Biochemist: Which surface of this AAA family ATPase, from an Anaerolineae bacterium, does our minibinder cover?

Target: MKLVVLYGPPAAGKYTIAKAIAENLGYKLFHNHLTVDLLKNVFEFGSPGFFELSQTIRLLIFERATQQNVTGIVFTFVYEKDVDDNFVRKLIKTVTSNGGEIVFIQIDCEKDELLKRVTDESRKAFKKVRSQEGLLATLNTRNITSAIDFVDSYRIENTNLSVQDTVEKALEIIKAD

Starting binder: MTEEEKIQMRMELMKLLLAKYLGKNPPSDEEFYRRLREIREKFGMTPEELEKMRKATLEDMEELYQ

Predicted complex (target, then binder):
């Protein structure tokens, strides 16, 4: 099993890129919000233990998928430096100890372009309303733009790339890894 | 509020909400509501405006899971 971790800040286009990668390779798409949406049927977002349970469910799914030789999964993720390091270390151990491979690809995008994209019509299609104020506050408060510095992470800077160009670069990386 | 003040207000709300929901040693409910009131007073918000901004800030935190 190959797990492709596509990570980067909100509004970088990770979902759309990940969907196209998964379709091209015949991989499964596991976007970050799937587990949150599942839990919100029972729990309020941010209730005690919510995020720990979300991470536990992800690890269980990837463990079983690796053991059962699922061909590949594209997983989208917003990495917060230090906060998510333990989860990423567990993810690596879970996949590799069960004979799987893992590829980390950072989608990086300049702050001004992220701010422009956050008001884009494609974001309205997910029925989420986001202000530039909220994104700025997030970027200024949380370290969500750093590369994962304890793995070999590939980087695609997509400020001036189309979705298709970004997907093509990602496919080259995944096929060569 | 100016745009700069709105950003600062959202940052202070986000820091408090992160401490409450993601922190190792979250504030008690009493301390949490006291800190919310301090933010409200600092930025001259009504209780209704604070609640709107608190919800918007929680949505910003949720967006990391898009």
């Amino acid at each position: 099993m190959k797990l492709v971790v596509l990570y980067g800040p909100p509004a970088a286009g990770k979902y759309t890129i990940a969907k196209a990668i998964a379709e091209n390779l015949g991989y499964k798409l596991f976007h970050n919000h799937l587990t949150v949406d599942l839990l919100k049927n029972v729990f309020e977002f941010g209730s005690p233990g919510f995020f720990e349970l979300s991470q536990t469910i992800r690890l269980l799914i990837f463990e079983r998928a690796t053991q059962q030789n699922v061909t590949g999964i594209v997983f989208t993720f917003v990495y917060e430096k230090d906060v998510d390091d333990n989860f990423v270390r567990k993810l690596i151990k879970t996949v590799t100890s069960n004979g799987g491979e893992i590829v980390f690809i950072q989608i990086d995008c300049e702050k001004d372009e992220l701010l422009k994209r956050v008001t884009d019509e494609s974001r309205k299609a997910f029925k989420k309303v986001r202000s530039q104020e909220g994104l700025l506050a997030t970027l200024n408060t949380r370290n969500i733009t750093s590369a994962i510095d304890f793995v070999d992470s590939y980087r695609i800077e997509n400020t001036n790339l189309s979705v298709q160009d970004t997907v093509e670069k990602a496919l080259e990386i995944i096929k060569a890894d | 509020m100016t745009e700069e003040e709105k950003i600062q207000m959202r940052m202070e709300l986000m820091k408090l909400l992160l401490a409450k929901y993601l922190g190792k040693n979250p504030p008690s409910d009493e301390e949490f509501y006291r800190r919310l009131r301090e933010i409200r007073e600092k930025f001259g918000m009504t209780p209704e405006e604070l609640e709107k901004m608190r919800k918007a800030t929680l949505e910003d935190m949720e967006e990391l899971y898009q």

Structural biologist: The binder's first helix lies along the target's helical stretch from E133 to T141 and reaches R142. Its third helix meets the target's K40, F45, F51, V78 and the loop around K128. All structures and outcomes here are computed, with nothing measured in the lab.

Biochemist: What happens with R10T, M11T, M14Q and E62L together?

Structural biologist: That candidate comes out far behind in the prediction, with no reliable pose. Both methionines lay against the target's helix, and binder E62 formed a salt bridge with target K40, which leucine cannot do. Any of these changes could matter.

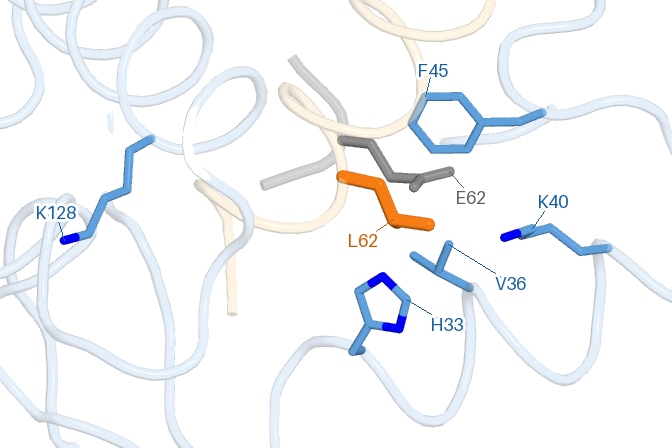
E62L near target K40 and F45, with the old side chain gray, the new one orange and target residues blue. In every panel, a dashed line is a polar contact in that particular model; a bond that most other predictions lack is treated as absent in the text.

Biochemist: And D60S with L64W, in the third helix?

Structural biologist: They are predicted to be harmful, and the placement becomes uncertain. Binder D60 touched target G134, while L64 nestled among target P10, V78 and R142, where tryptophan may be too bulky.

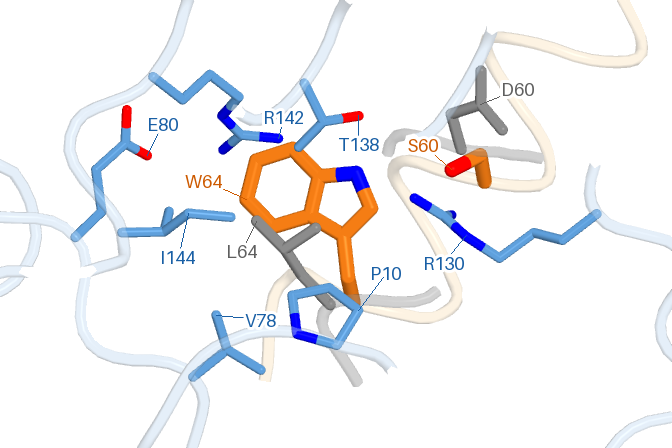
L64W and D60S, laid onto the earlier pose, near target P10, V78 and R142.

Biochemist: What about E59D and D60E?

Structural biologist: The pair is inferior by the score and yields no dependable pose. Both keep their charge, and binder E59 only grazed target V129, so the contacts explain little.

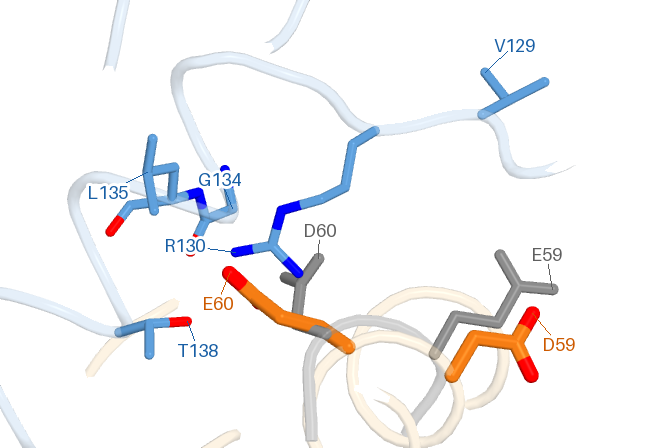
D60E and E59D, laid onto the earlier pose, near target V129 and G134.

Biochemist: M14V with M61D?

Structural biologist: This is expected to be a much weaker binder, with no settled position. Valine probably cannot match M14's reach across target T138, T141 and R142, and aspartate puts charge near target F45.

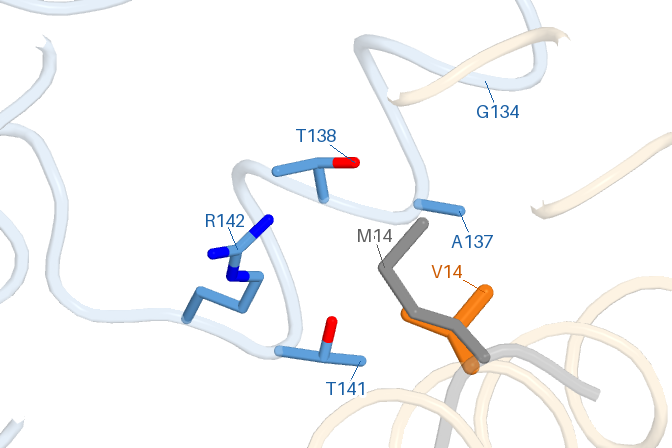
M14V beside target T138, T141 and R142.

Biochemist: How do M14F and L64F fare?

Structural biologist: They come out behind in the prediction. Binder F14 keeps methionine's partners and adds target A137, but F64 leaves target V78 and R142 for G134, L135 and their neighbours. New polar contacts appear, while binder Y65 loses its backbone hydrogen bond to target H33. The ring may not fit the leucine's niche.

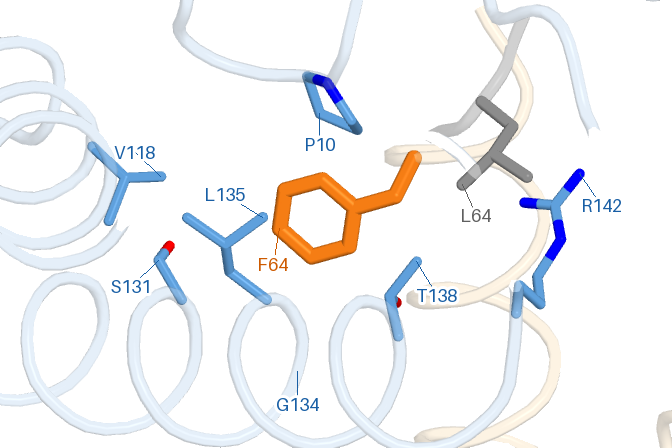
L64F among target P10, G134, L135 and T138.

Biochemist: Y21T and D60Y?

Structural biologist: They are predicted to be very harmful, leaving the pose unresolved. Binder Y21 rested on target G46 and D60 on target G134, so lost contact at one and crowding at the other are both plausible.

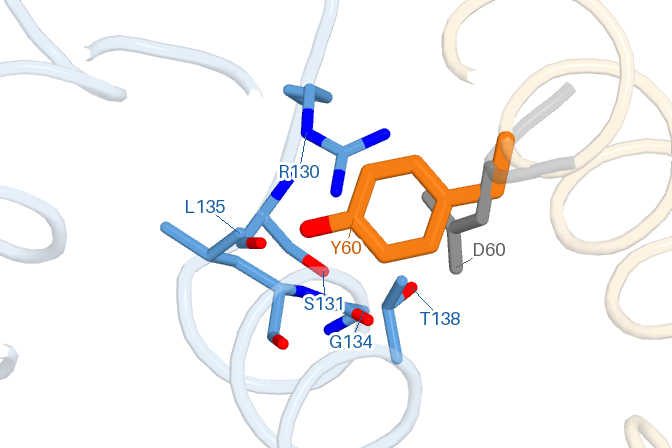
D60Y, laid onto the earlier pose, near target G134 and T138.

Biochemist: What do L22I and E62R do?

Structural biologist: The candidate is inferior by the score. Binder I22 still meets target F51, and R62 still meets target F45, but the salt bridge to target K40 disappears. That charge reversal is the likelier cause.

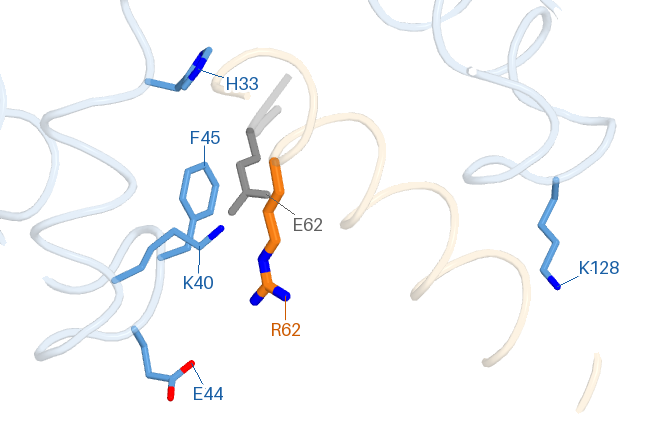
E62R near target K40 and F45.

Biochemist: M11I with D60F?

Structural biologist: The expectation is a weaker binder, with no trustworthy pose. Branched isoleucine may not follow M11 across target A137 and N140, and phenylalanine may crowd target G134.

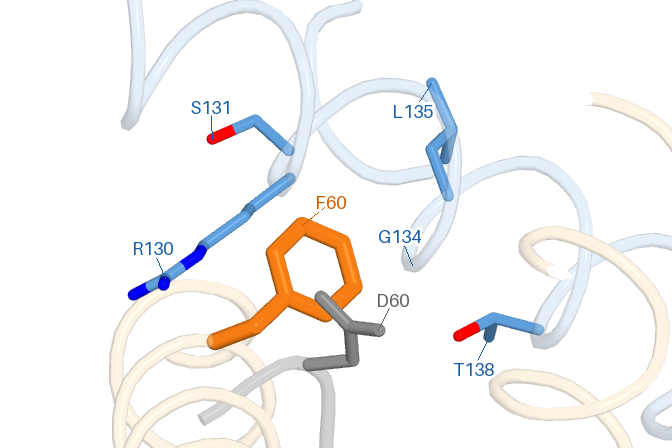
D60F near target G134, L135 and T138.

Biochemist: L64V and Q66R?

Structural biologist: These come out ahead in the prediction, and both enter the template, the design we build on. Binder V64 keeps target V78 and R142, giving up P10 and a backbone hydrogen bond to N32. The binder's terminal R66 now rests on target H33, which glutamine only brushed, and its E63 gains target V129. The tail may sit better, though neither substitution can take sole credit.

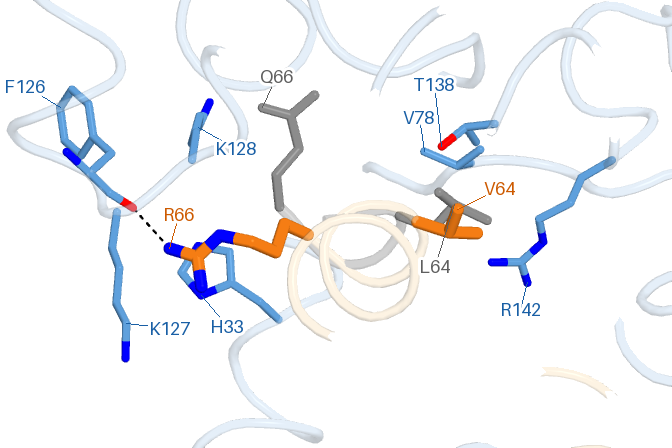
L64V and Q66R with target H33, V78 and R142.

Biochemist: On that template, R10F and V64L?

Structural biologist: The result is far inferior by the score, without a credible pose. Binder R10 only skimmed the surface around target E133, and V64 met target V78 and R142. Leucine fitted there originally, so I suspect the new ring, but cannot isolate it.

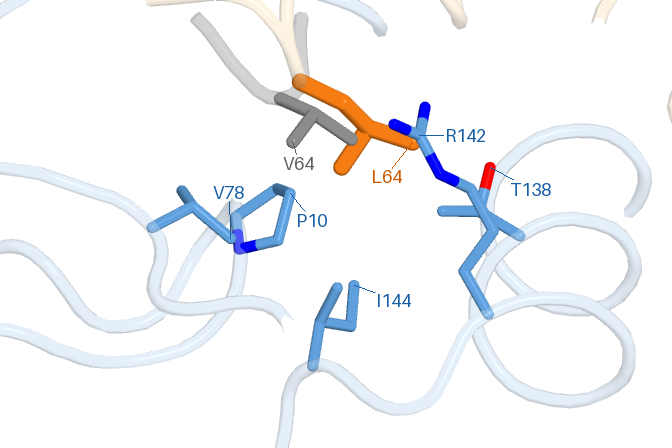
V64L, laid onto the earlier pose, near target P10, V78 and R142.

Biochemist: Y21N with E63A?

Structural biologist: They are predicted to be harmless, scoring about level, and the template stays. Binder N21 nearly loses target G46, and A63 forfeits a salt bridge to target R123 and contacts with K128 and V129. A new bridge from binder R10 to target E133 may compensate, or those contacts may matter little.

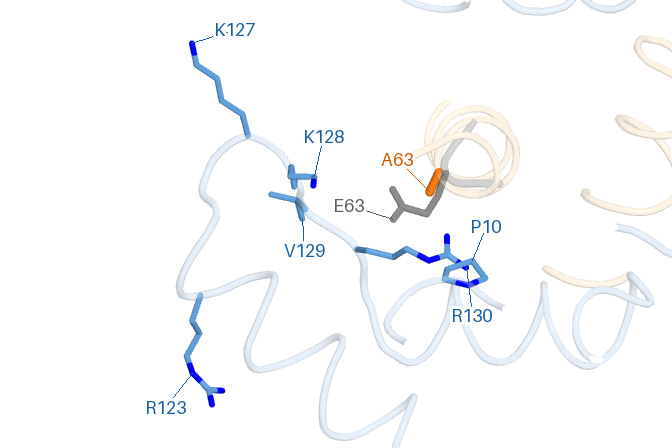
E63A near target R123, K128 and V129.

Biochemist: I7V and M61I?

Structural biologist: This pair is superior by the score and joins the template. Binder V7 retains target L136. Position 61 trades a backbone hydrogen bond to target R142 for contact with target F45, whose ring plausibly suits isoleucine's nonpolar side chain.

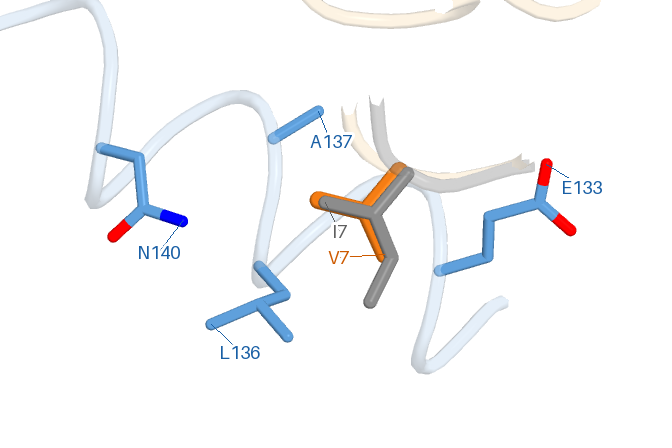
I7V beside target E133, L136 and A137.

Biochemist: How about E3S, R10L, L22M and E63G?

Structural biologist: We expect a stronger binder from the prediction, and all four carry forward. Binder S3 hydrogen-bonds to target E133, replacing a like-charge pairing, and L10 settles against that same residue. Binder M22 reaches target F51, which leucine no longer held steadily. G63 sheds glutamate's contacts, while binder Y65 gains target R142 and R66 gains target K127. Relieved repulsion and added packing could both contribute.

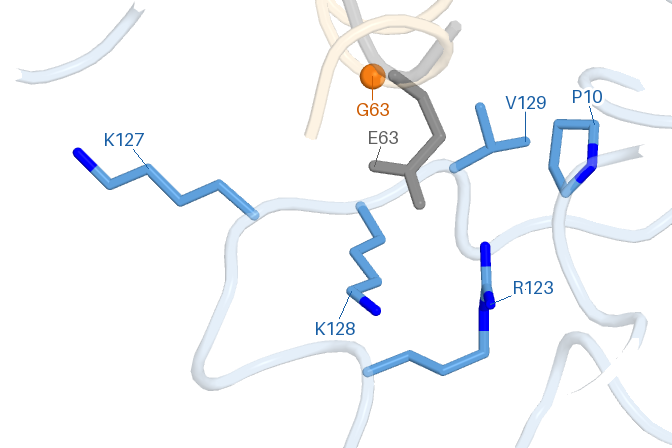
E63G near target R123, K127, K128 and V129.

Biochemist: M11E with L13Y?

Structural biologist: That falls far behind in the prediction. Binder E11 keeps target A137 and N140, even hydrogen-bonding to the latter, but binder M14 loses target R142. Position 13 makes no lasting contact either way. Charge may suit position 11 poorly.

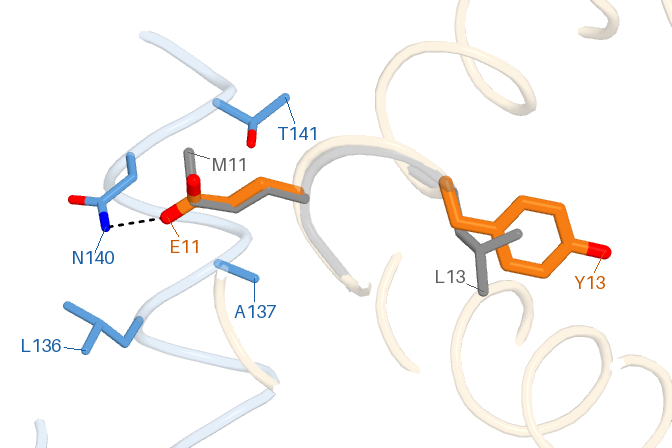
M11E and L13Y with target A137, N140 and T141.

Biochemist: Y33E and D60I?

Structural biologist: They are predicted to be strongly harmful, and no clear pose emerges. Binder Y33, in the second helix, had no stable target contact, and D60 now only brushed target V129, G134 and T138. The contacts don't explain this, though the binder's own fold might suffer.

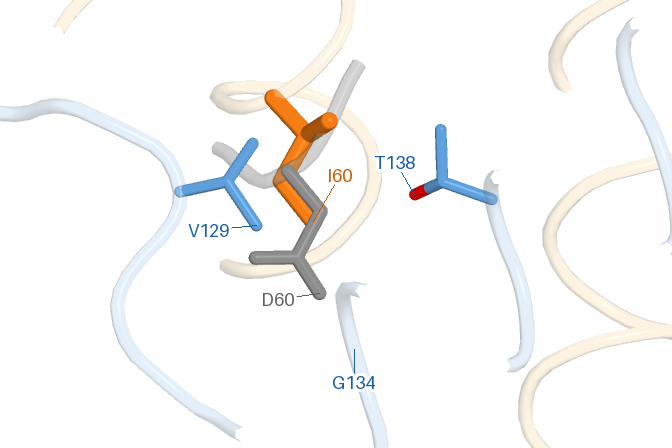
D60I, laid onto the earlier pose, near target V129, G134 and T138.

Biochemist: And M11E combined with D60I?

Structural biologist: By the score, it is greatly inferior. Binder E11 again hydrogen-bonds to target N140, and I60 touches target G134, but binder M14 and V64 both lose target R142. Both M11E candidates break that M14 contact, suggesting the glutamate disturbs neighbouring packing.

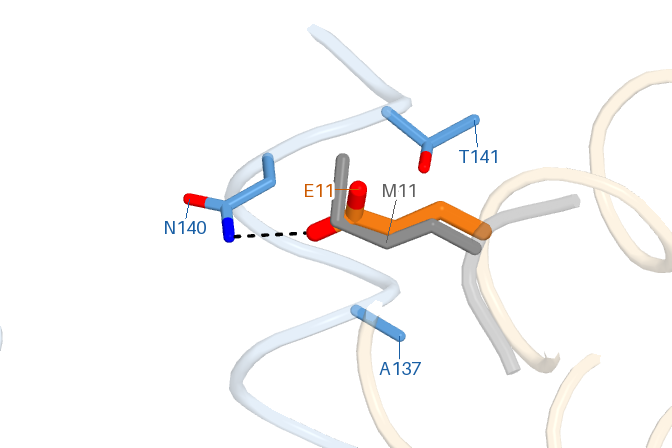
M11E beside target A137, N140 and T141.

Biochemist: M14Q, M22Q, G63D and V64I?

Structural biologist: This is expected to be a weaker binder. Its Q14 hydrogen-bonds to target T138 but abandons A137, T141 and R142. Binder Q22 keeps target F51 and bonds to R142, I64 adds target P10, and D63 scarcely reaches target K128. Binder R66 loses target K127 and a salt bridge to D37. The new hydrogen bonds apparently don't repay these losses.

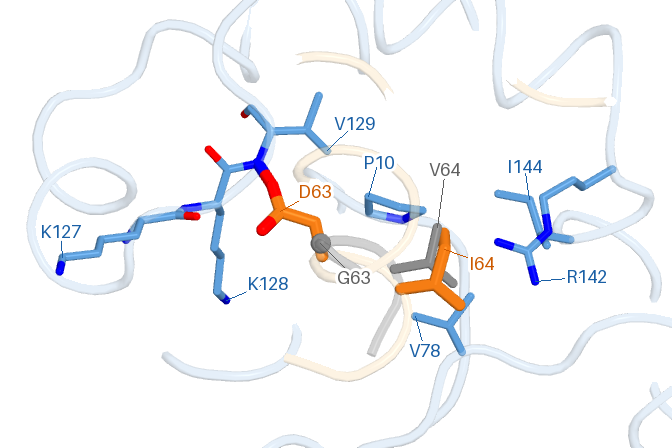
V64I and G63D near target P10, V78, K128 and R142.

Biochemist: Which design is best overall?

Structural biologist: The template carrying E3S, I7V, R10L, L22M, M61I, E63G, L64V and Q66R. It is far ahead of the start in the prediction, with a confidently modelled interface.

Final binder: MTSEEKVQMLMELMKLLLAKYMGKNPPSDEEFYRRLREIREKFGMTPEELEKMRKATLEDIEGVYR

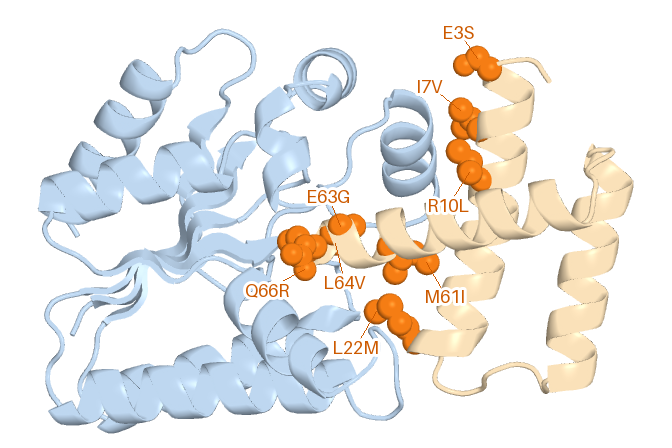
The final complex, with the target pale blue, the binder pale orange and side chains that differ from the start as orange spheres.

Biochemist: So what does this target want?

Structural biologist: The predictions favor nonpolar side chains along the target's helix: binder V7 and L10, and long, flexible methionines at 11 and 14, with M14 reaching target R142. Binder M22, L58, I61 and Y65 cover the target's F45 and F51 patch, and a compact V64 meets target V78. Polar partners complete the interface: binder S3 and K6 for target E133, E62 for target K40, and R66 for target D37.

They disfavor polar replacements at binder positions 11 and 14, positive charge at 62 and aromatic bulk at 64. Every candidate replacing binder D60 also fell behind, despite its sparse contacts. Since substitutions always came in groups, each of these preferences remains an inference.